# Reading the interface between a minibinder and a PIN domain nuclease

The starting design is a helical minibinder of 93 residues, set against a bacterial PIN domain nuclease. Its third helix lies across a largely hydrophobic patch, its fourth meets a polar loop, and its first two touch the edge of the site. All structures and binding effects described here are predicted by computation, and none is measured.

Target sequence: MIAIDTNVVVRFLTRDDERQYAKAFQMIRNAPRIFLSDTVILETEWVLRHAYGFSSKEIHSAMTALFGLENIVLRDARALSAALAWYMAGSDFADALHLALCAHCQELFTFDKAFFRHIGTKSKCPVRLL

Starting binder sequence: MSLSSSRKEELLELARLVSAVLNDGGFEALEDAIGDKFLVFMLAQLALLYRNKASDEVIAQQAKDVKKAIEKLSPEEKKKVDELWEEFEKKRQ

Predicted complex (target, then binder):
């Protein structure tokens, strides 16, 4: 099983460098199993939004399609699925992923009122204001 | 990768159609119709490029690669995809 970093993912998604895209395409097409870490996924969303100006809807579709490839391996696909659902509903992606990774916890405390308002207490791990 | 004007316009029109389908919630229907997950990804990627200011040359090249992959679908898969295109074209008008 191999891993790829954020730069490879971004080149593969955006095709903004044809030579690097061709290399990324061949690797992703031919490798039997490719691991994407939570930190690479988090960084990918940030890069696509800030460096490329993509909307959250466009990023959600691109990431969902990428994770749907048969050879992509995620650390916790259920957590990522939950994070993507909150993201599509309007939550910041970092907040959504942090919360998804806390599903075994009783509560997630935050100072962020917007995070609390978007999620509330409906999650498996309720979000609480300090 | 140089394309004639007429061929480039055809490829850009395919990209526009794919983008419209995916923007209107057609992703799940395409995923259900197409067994090749890599082709589903290529369609999502084409829509992303079209909506987000990629050059016409990059969009046309991706659309060309997508068109070649669609041509390799089974007759059953092609029929379902063609029905989706027609359905979404009617909504657009």
């Amino acid at each position: 099983m191999i891993a790829i970093d954020t730069n490879v993912v971004v080149r593969f998604l955006t095709r903004d460098d044809e030579r690097q895209y061709a290399k990324a395409f061949q690797m992703i097409r031919n490798a039997p199993r490719i691991f994407l870490s939570d930190t690479v996924i988090l960084e990918t969303e940030w890069v696509l939004r800030h460096a490329y100006g993509f909307s959250s809807k466009e990023i959600h579709s691109a990431m969902t399609a990428l994770f749907g490839l048969e050879n992509i391996v995620l650390r916790d696909a259920r957590a990522l699925s939950a994070a993507l659902a909150w993201y599509m509903a309007g939550s910041d992606f970092a907040d959504a992923l942090h919360l998804a990774l806390c599903a075994h916890c009783q509560e997630l405390f935050t100072f962020d009122k917007a995070f609390f308002r978007h999620i509330g207490t409906k999650s498996k791990c309720p979000v609480r204001l300090l | 990768m140089s394309l004639s004007s007429s061929r480039k316009e055809e490829l850009l029109e395919l990209a526009r159609l794919v983008s419209a389908v995916l923007n209107d919630g057609g992703f799940e229907a395409l995923e259900d119709a197409i067994g090749d997950k890599f082709l589903v990804f290529m369609l999502a990627q084409l829509a992303l490029l079209y909506r987000n200011k990629a050059s016409d040359e990059v969009i046309a090249q991706q659309a060309k690669d997508v068109k070649k992959a669609i041509e390799k679908l089974s007759p059953e898969e092609k029929k379902k995809v063609d029905e989706l295109w027609e359905e979404f074209e009617k909504k657009r008008q």

The binder's Phe38 and Phe41 flank the target's Phe12, whose backbone takes a hydrogen bond from binder Gln45. Farther along, binder Arg51 pairs with target Glu58, while the fourth helix gathers around target Arg15. Each step makes one or more swaps in the template, meaning the best design so far.

## The arginine loop and the hydrophobic patch

The binder's Gln62 hydrogen-bonds to target Arg15, so what happens with glutamate in place of Gln62? The design ranks lower, and the template stays. An acid beside an arginine looks attractive, but the calculation finds no reliable placement for this binder, leaving no contacts to explain the result.

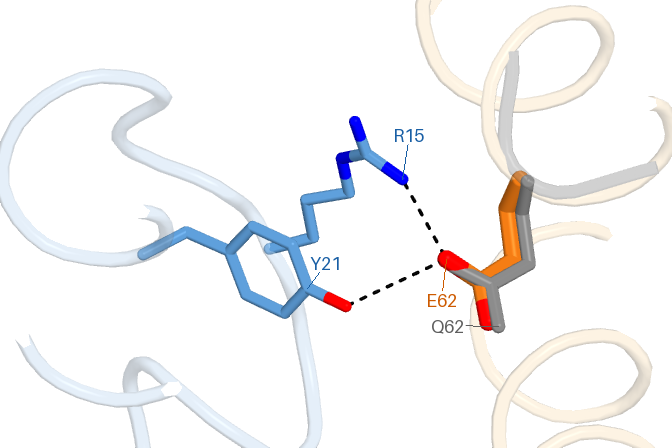
Glutamate in place of binder Gln62 near target Arg15 and Tyr21, with the old side chain gray, the new one orange and target residues blue. Dashes in these pictures mark polar contacts in a single prediction; a bond that most other predictions lack is treated as absent in the text.

What about tryptophan in place of Phe38, which rests on target Phe12, Phe25, Arg29 and Leu69, together with threonine in place of Val58, which lies against target Arg15? The calculation favors the pair, and it becomes the template. Trp38 keeps the same partners, while Thr58 only grazes Arg15. Binder Asn23 loses its backbone hydrogen bond to target Lys57, and binder Gln61 eases off Arg15. The broader ring may cover the patch better, though the swaps cannot be judged separately.

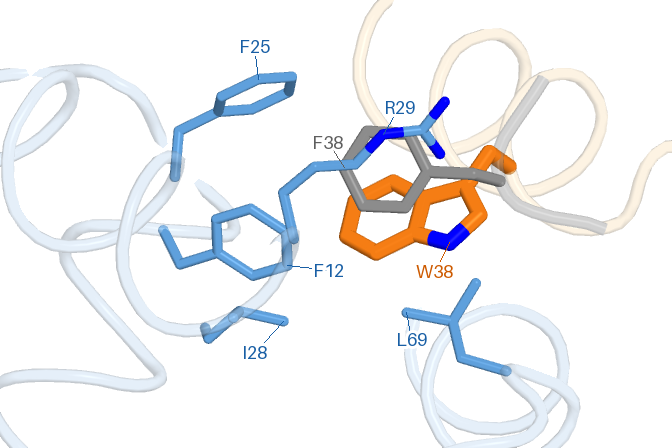
Tryptophan in place of binder Phe38, among target Phe12, Phe25, Ile28, Arg29 and Leu69.

Binder Gln61 now just brushes target Arg15. How does arginine in place of Gln61 fare? It ranks about level and is not kept. Arg61 forms a salt bridge with target Glu18, but an exposed ion pair may only repay the cost of displacing water.

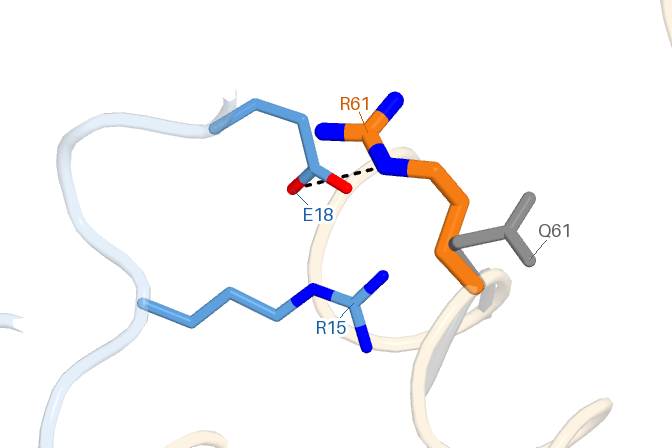
Arginine in place of binder Gln61, beside target Arg15 and Glu18.

Trp38 sits on the target's hydrophobic patch, while binder Val40 hardly reaches target Ala65. What follows from valine in place of Trp38 and tryptophan in place of Val40? The modelled interface deteriorates sharply, and both swaps are dropped. No dependable pose emerges. Valine probably leaves the patch uncovered, although the added bulk at position 40 could also interfere.

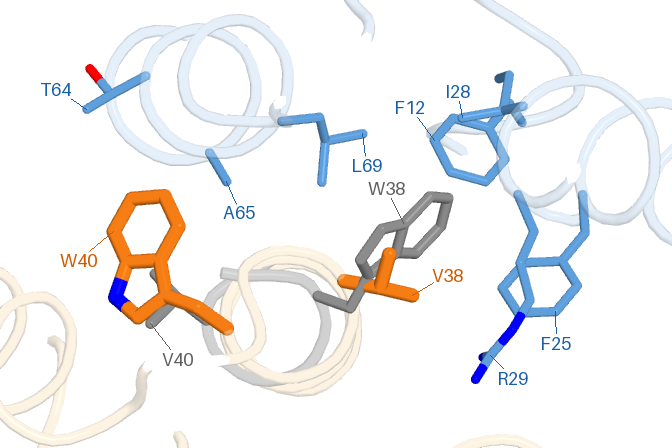
Valine in place of binder Trp38 and tryptophan in place of Val40, with target residues including Phe12, Phe25, Ala65 and Leu69.

Binder Phe41 nestles among target Phe12, Leu13, Ala65, Leu66 and Leu69, and binder Lys37 skims target Gly68 and Leu69. What should we expect from tryptophan in place of Phe41 with methionine in place of Lys37? This design is far inferior by the score, so the template stands. Its placement is too uncertain to read. Tryptophan may be too large for this pocket, but methionine could share the responsibility.

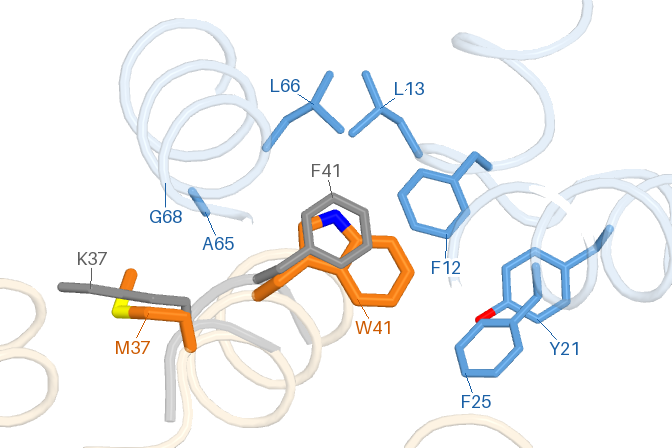
Tryptophan in place of binder Phe41 and methionine in place of Lys37, near target Phe12, Leu13, Ala65, Leu66 and Gly68.

And in that same pocket, what does tyrosine in place of Phe41 do alone? The ranking hardly moves, and phenylalanine stays. Tyrosine keeps the same neighbors and hydrogen-bonds to the backbone of target Phe12. Binder Asn23 also regains its bond to target Lys57, and binder Lys37 settles against target Leu69. Burying a hydroxyl plausibly costs about what its new bond returns.

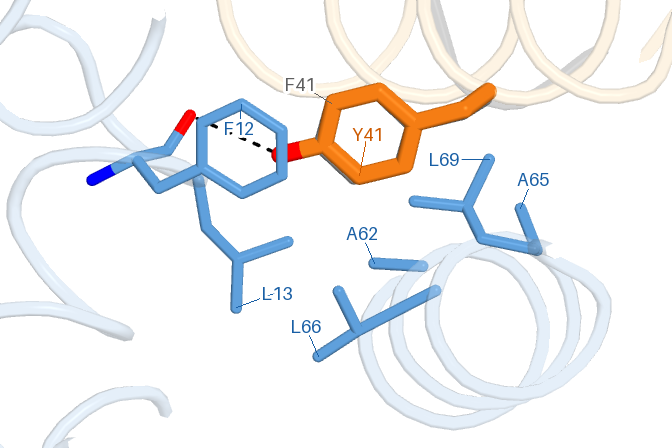
Tyrosine in place of binder Phe41, surrounded by target Phe12, Leu13, Ala62, Ala65, Leu66 and Leu69.

## The rim of the site

On the binder, Asn23 lightly touches target Lys57 and Glu58, Phe27 covers target Ser61, Thr64 and Ala65, Asn52 leans on target Phe54, and Asp82 has no lasting partner. What comes of aspartate in place of Asn23, methionine in place of Phe27, alanine in place of Asn52 and glutamate in place of Asp82? The result is roughly a tie, and none is adopted. Asp23 gains a salt bridge and a backbone hydrogen bond with Lys57, Ala52 still meets Phe54, and Glu82 stays clear. Met27 merely grazes Ser61, however, and binder Leu48 leaves target Ala62, so gains and losses may cancel.

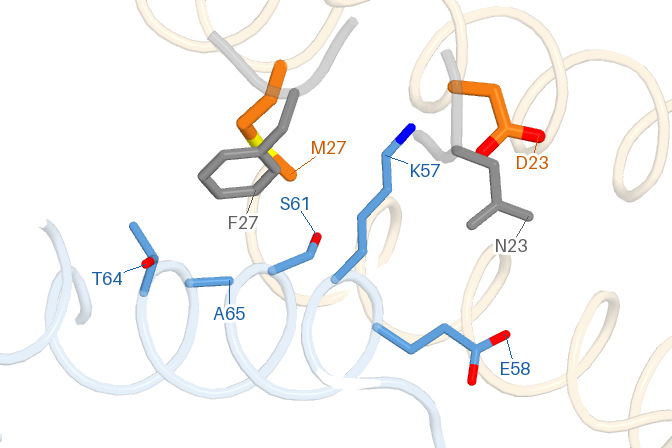
Methionine in place of binder Phe27 and aspartate in place of Asn23, facing target Lys57, Glu58, Ser61, Thr64 and Ala65.

With the template's Asn52 still against target Phe54, how does arginine in place of Asn52 compare? The modelled interface improves, and this swap joins the template. Arg52 lies along target Thr14, Asp16 and Phe54 and hydrogen-bonds to the backbone of Thr14 and Arg15. Its length probably brings hydrogen bond donors to a loop that asparagine cannot reach.

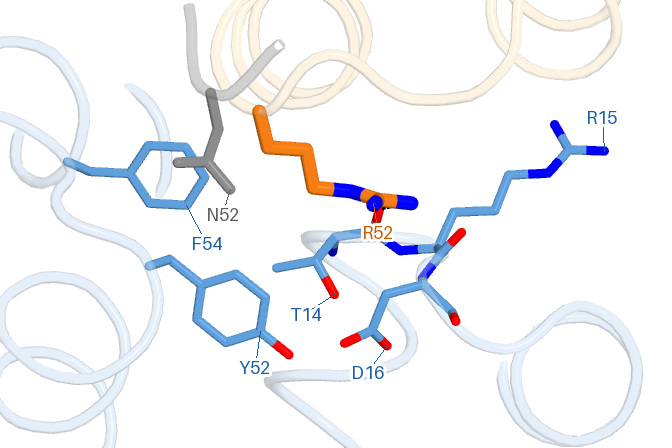
Arginine in place of binder Asn52, with the target's Thr14, Arg15, Asp16, Tyr52 and Phe54.

Binder Tyr50 makes no persistent target contact, and Gln61 still only brushes target Arg15. What of phenylalanine in place of Tyr50 plus arginine in place of Gln61? The calculation is essentially indifferent, and the template is unchanged. Phe50 remains off the interface. Arg61 again pairs with target Glu18 but also presses against Arg15, where repulsion between like charges may offset the gain.

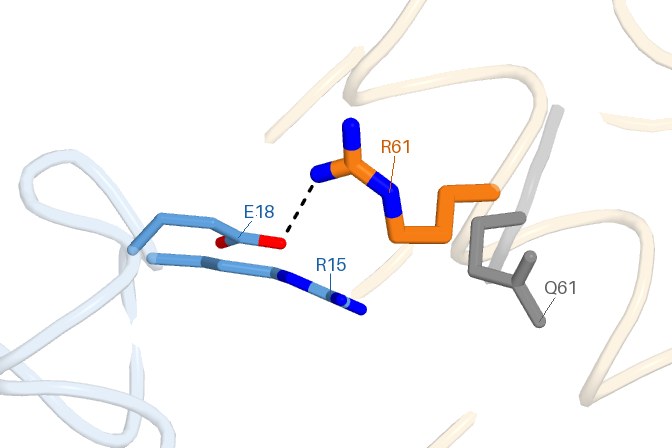
Arginine in place of binder Gln61, shown with target Arg15 and Glu18.

In this template, binder Lys37 rests against target Gly68. Where does tyrosine in place of Lys37 land? It ranks lower and is set aside. The ring meets target Glu70, and binder Arg52 adds contacts with the target's Tyr52, Gly53 and Glu58, but binder Phe27 comes away from target Ser61, Thr64 and Ala65. The bulky ring may shift the binder at the expense of that packing.

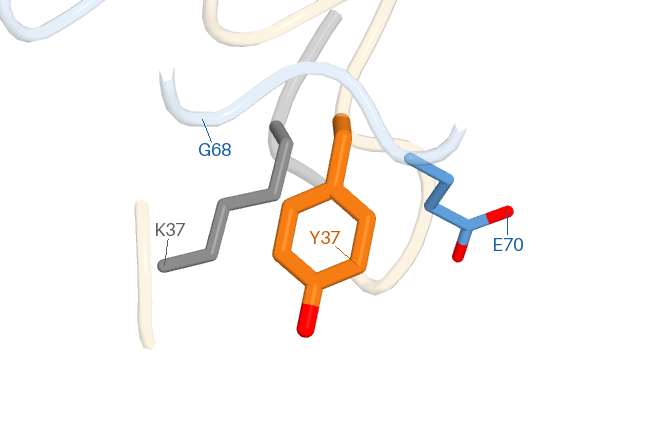
Tyrosine in place of binder Lys37, near target Gly68 and Glu70.

Phe27 covers that stretch of target helix, whereas binder Leu22 has no regular target partner. What happens with tyrosine in place of Phe27 and alanine in place of Leu22? The pair is disfavored by the calculation and discarded. Tyr27 scarcely reaches target Ser61, and Ala22 stays off the target. Binder Arg52 gains polar contacts, but Leu48 and Arg51 lose some packing. The hydroxyl may fit poorly, or the smaller residue at 22 may loosen the binder's fold.

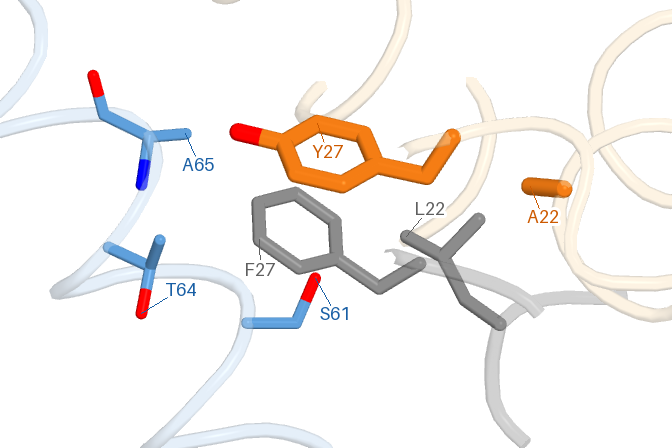
Tyrosine in place of binder Phe27 and alanine in place of Leu22, with target Ser61, Thr64 and Ala65.

What if methionine in place of Phe27, on that same helix, comes with alanine in place of Arg52, which holds the target's loop backbone? The modelled interface deteriorates, so neither is kept. Met27 retains only a glancing touch on target Ser61, and Ala52 meets just target Phe54. Binder Leu49 picks up target Thr14, while binder Thr58 loses a hydrogen bond to target Glu18. Both swaps appear in the earlier tie, before there is an arginine to lose, which suggests that its loop bonds are the main cost.

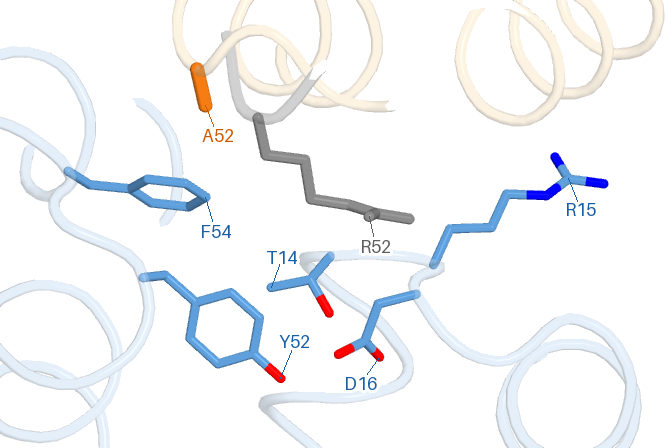
Alanine in place of binder Arg52, beside the target's Thr14, Arg15, Asp16, Tyr52 and Phe54.

## Along the fourth helix

Binder Gln61 brushes target Arg15 and Gln62 hydrogen-bonds to it, while Leu43 and Ala63 lack stable target contacts. How do valine in place of Leu43, arginine in place of Gln61, threonine in place of Gln62 and isoleucine in place of Ala63 fare together? The design is superior by the score, and all four enter the template.

Arg61 pairs with target Glu18, Thr62 keeps the bond to Arg15, and binder Asp65 recovers its original salt bridge with that arginine. Binder Phe41 loses target Leu69, Thr58 loses its bond to Glu18, and binder Lys72 approaches target Arg29. Arg61 brings no gain in earlier steps, so its companions probably matter. Val43 and Ile63, still off the interface, might adjust how the helices fit together.

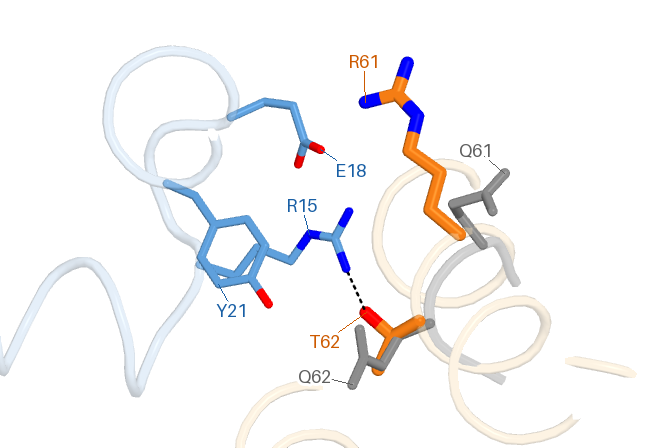
Arginine in place of binder Gln61 and threonine in place of Gln62, near target Arg15, Glu18 and Tyr21.

Binder Lys72 now sits near the similarly charged target Arg29. What does glycine in place of Lys72 do? The calculation disfavors it, and lysine remains. The close approach of charges disappears, but so do contacts of binder Phe27, Leu48 and Arg51 with target Ser61, Ala62 and Phe54, respectively. Glycine tends to destabilize helices, which may outweigh any relief from repulsion.

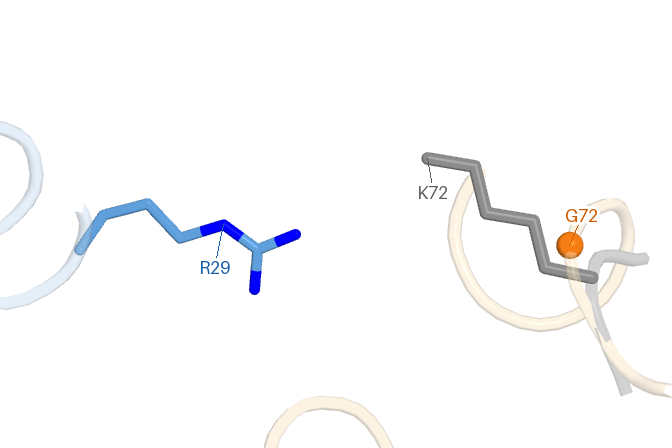
Glycine in place of binder Lys72, opposite target Arg29.

Thr58 of the binder lies against target Arg15, so how does alanine in place of Thr58 rank? It comes out about even, and threonine is retained. Alanine has no lasting target contact, but binder Gln45 reaches Arg15 and Phe41 regains target Leu69, perhaps in compensation.

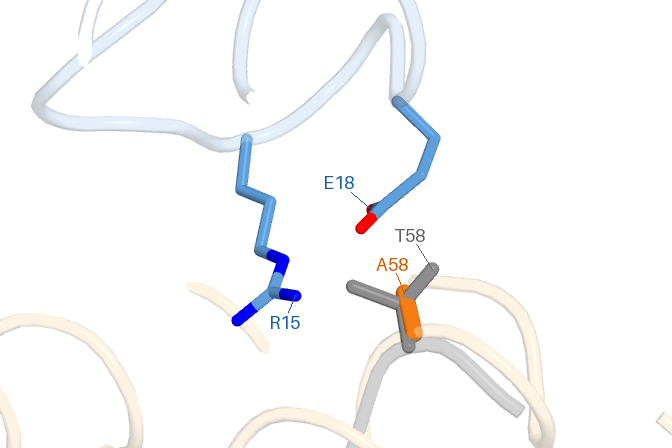
Alanine in place of binder Thr58, by target Arg15 and Glu18.

## Around the patch and beyond

Binder Met42, next to Phe41, makes no consistent contact with the target. What results from phenylalanine in place of Met42? The design ranks higher and becomes the template. Phe42 settles against target Phe25, which binder Trp38 also touches. A rigid ring probably extends the hydrophobic cover where flexible methionine does not.

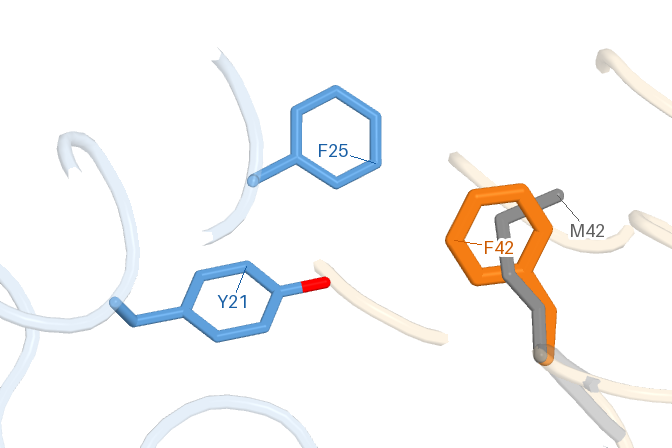
Phenylalanine in place of binder Met42, next to target Tyr21 and Phe25.

Leu3 lies in a binder loop away from the target. What is the effect of valine in place of Leu3? The ranking is much the same, and leucine stays. Valine also finds no partner, as one would expect of a conservative swap outside the interface.

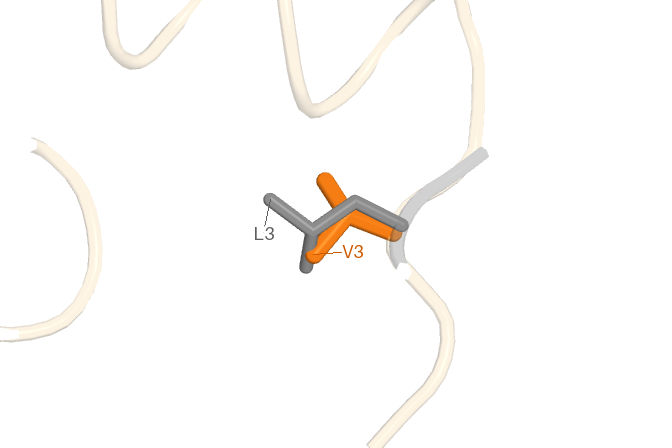
Valine in place of binder Leu3, with no target residue near enough to show.

## The whole interface

The best design is the template that takes in Phe42, also carrying Trp38, Val43, Arg52, Thr58, Arg61, Thr62 and Ile63. It ranks far higher than the start, and its interface is predicted with confidence.

Final binder sequence: MSLSSSRKEELLELARLVSAVLNDGGFEALEDAIGDKWLVFFVAQLALLYRRKASDETIARTIKDVKKAIEKLSPEEKKKVDELWEEFEKKRQ

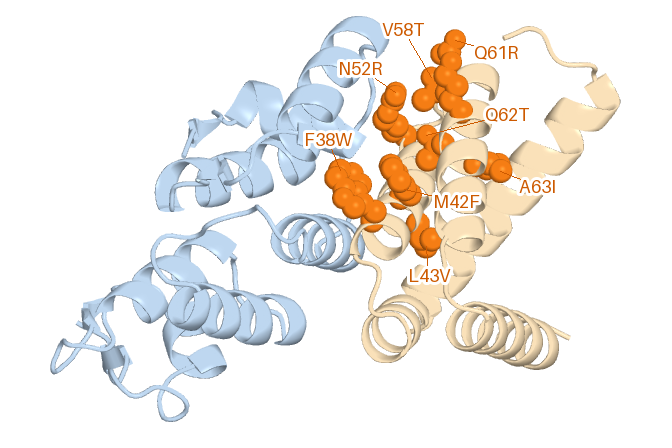
The final complex, with the target pale blue, the binder pale orange and side chains that differ from the start as orange spheres.

The predictions favor an aromatic cluster on the binder's third helix, covering target Phe12, Leu13, Phe25 and Leu69. That means a large ring at binder position 38, phenylalanine or tyrosine at 41, and phenylalanine at 42. At the rim, binder Phe27 covers target Ser61, Thr64 and Ala65 more fully than methionine or tyrosine does.

Around this core, they favor arginine at binder position 52 to reach the target's loop backbone, and a neutral hydrogen-bonding side chain at 62 facing target Arg15. Binder Gln45, Leu48, Arg51 and Asp65 supply further modelled contacts, though no step tests them, while positions 58 and 61 appear more tolerant.

The calculation disfavors glutamate at binder position 62, tyrosine at 37 and glycine at 72. Its largest penalties fall on paired swaps that shrink position 38 while enlarging 40, or put tryptophan at 41 with methionine at 37. An extra salt bridge or hydrogen bond does not by itself ensure better predicted binding, so each swap needs to be weighed against the packing it preserves across the whole interface.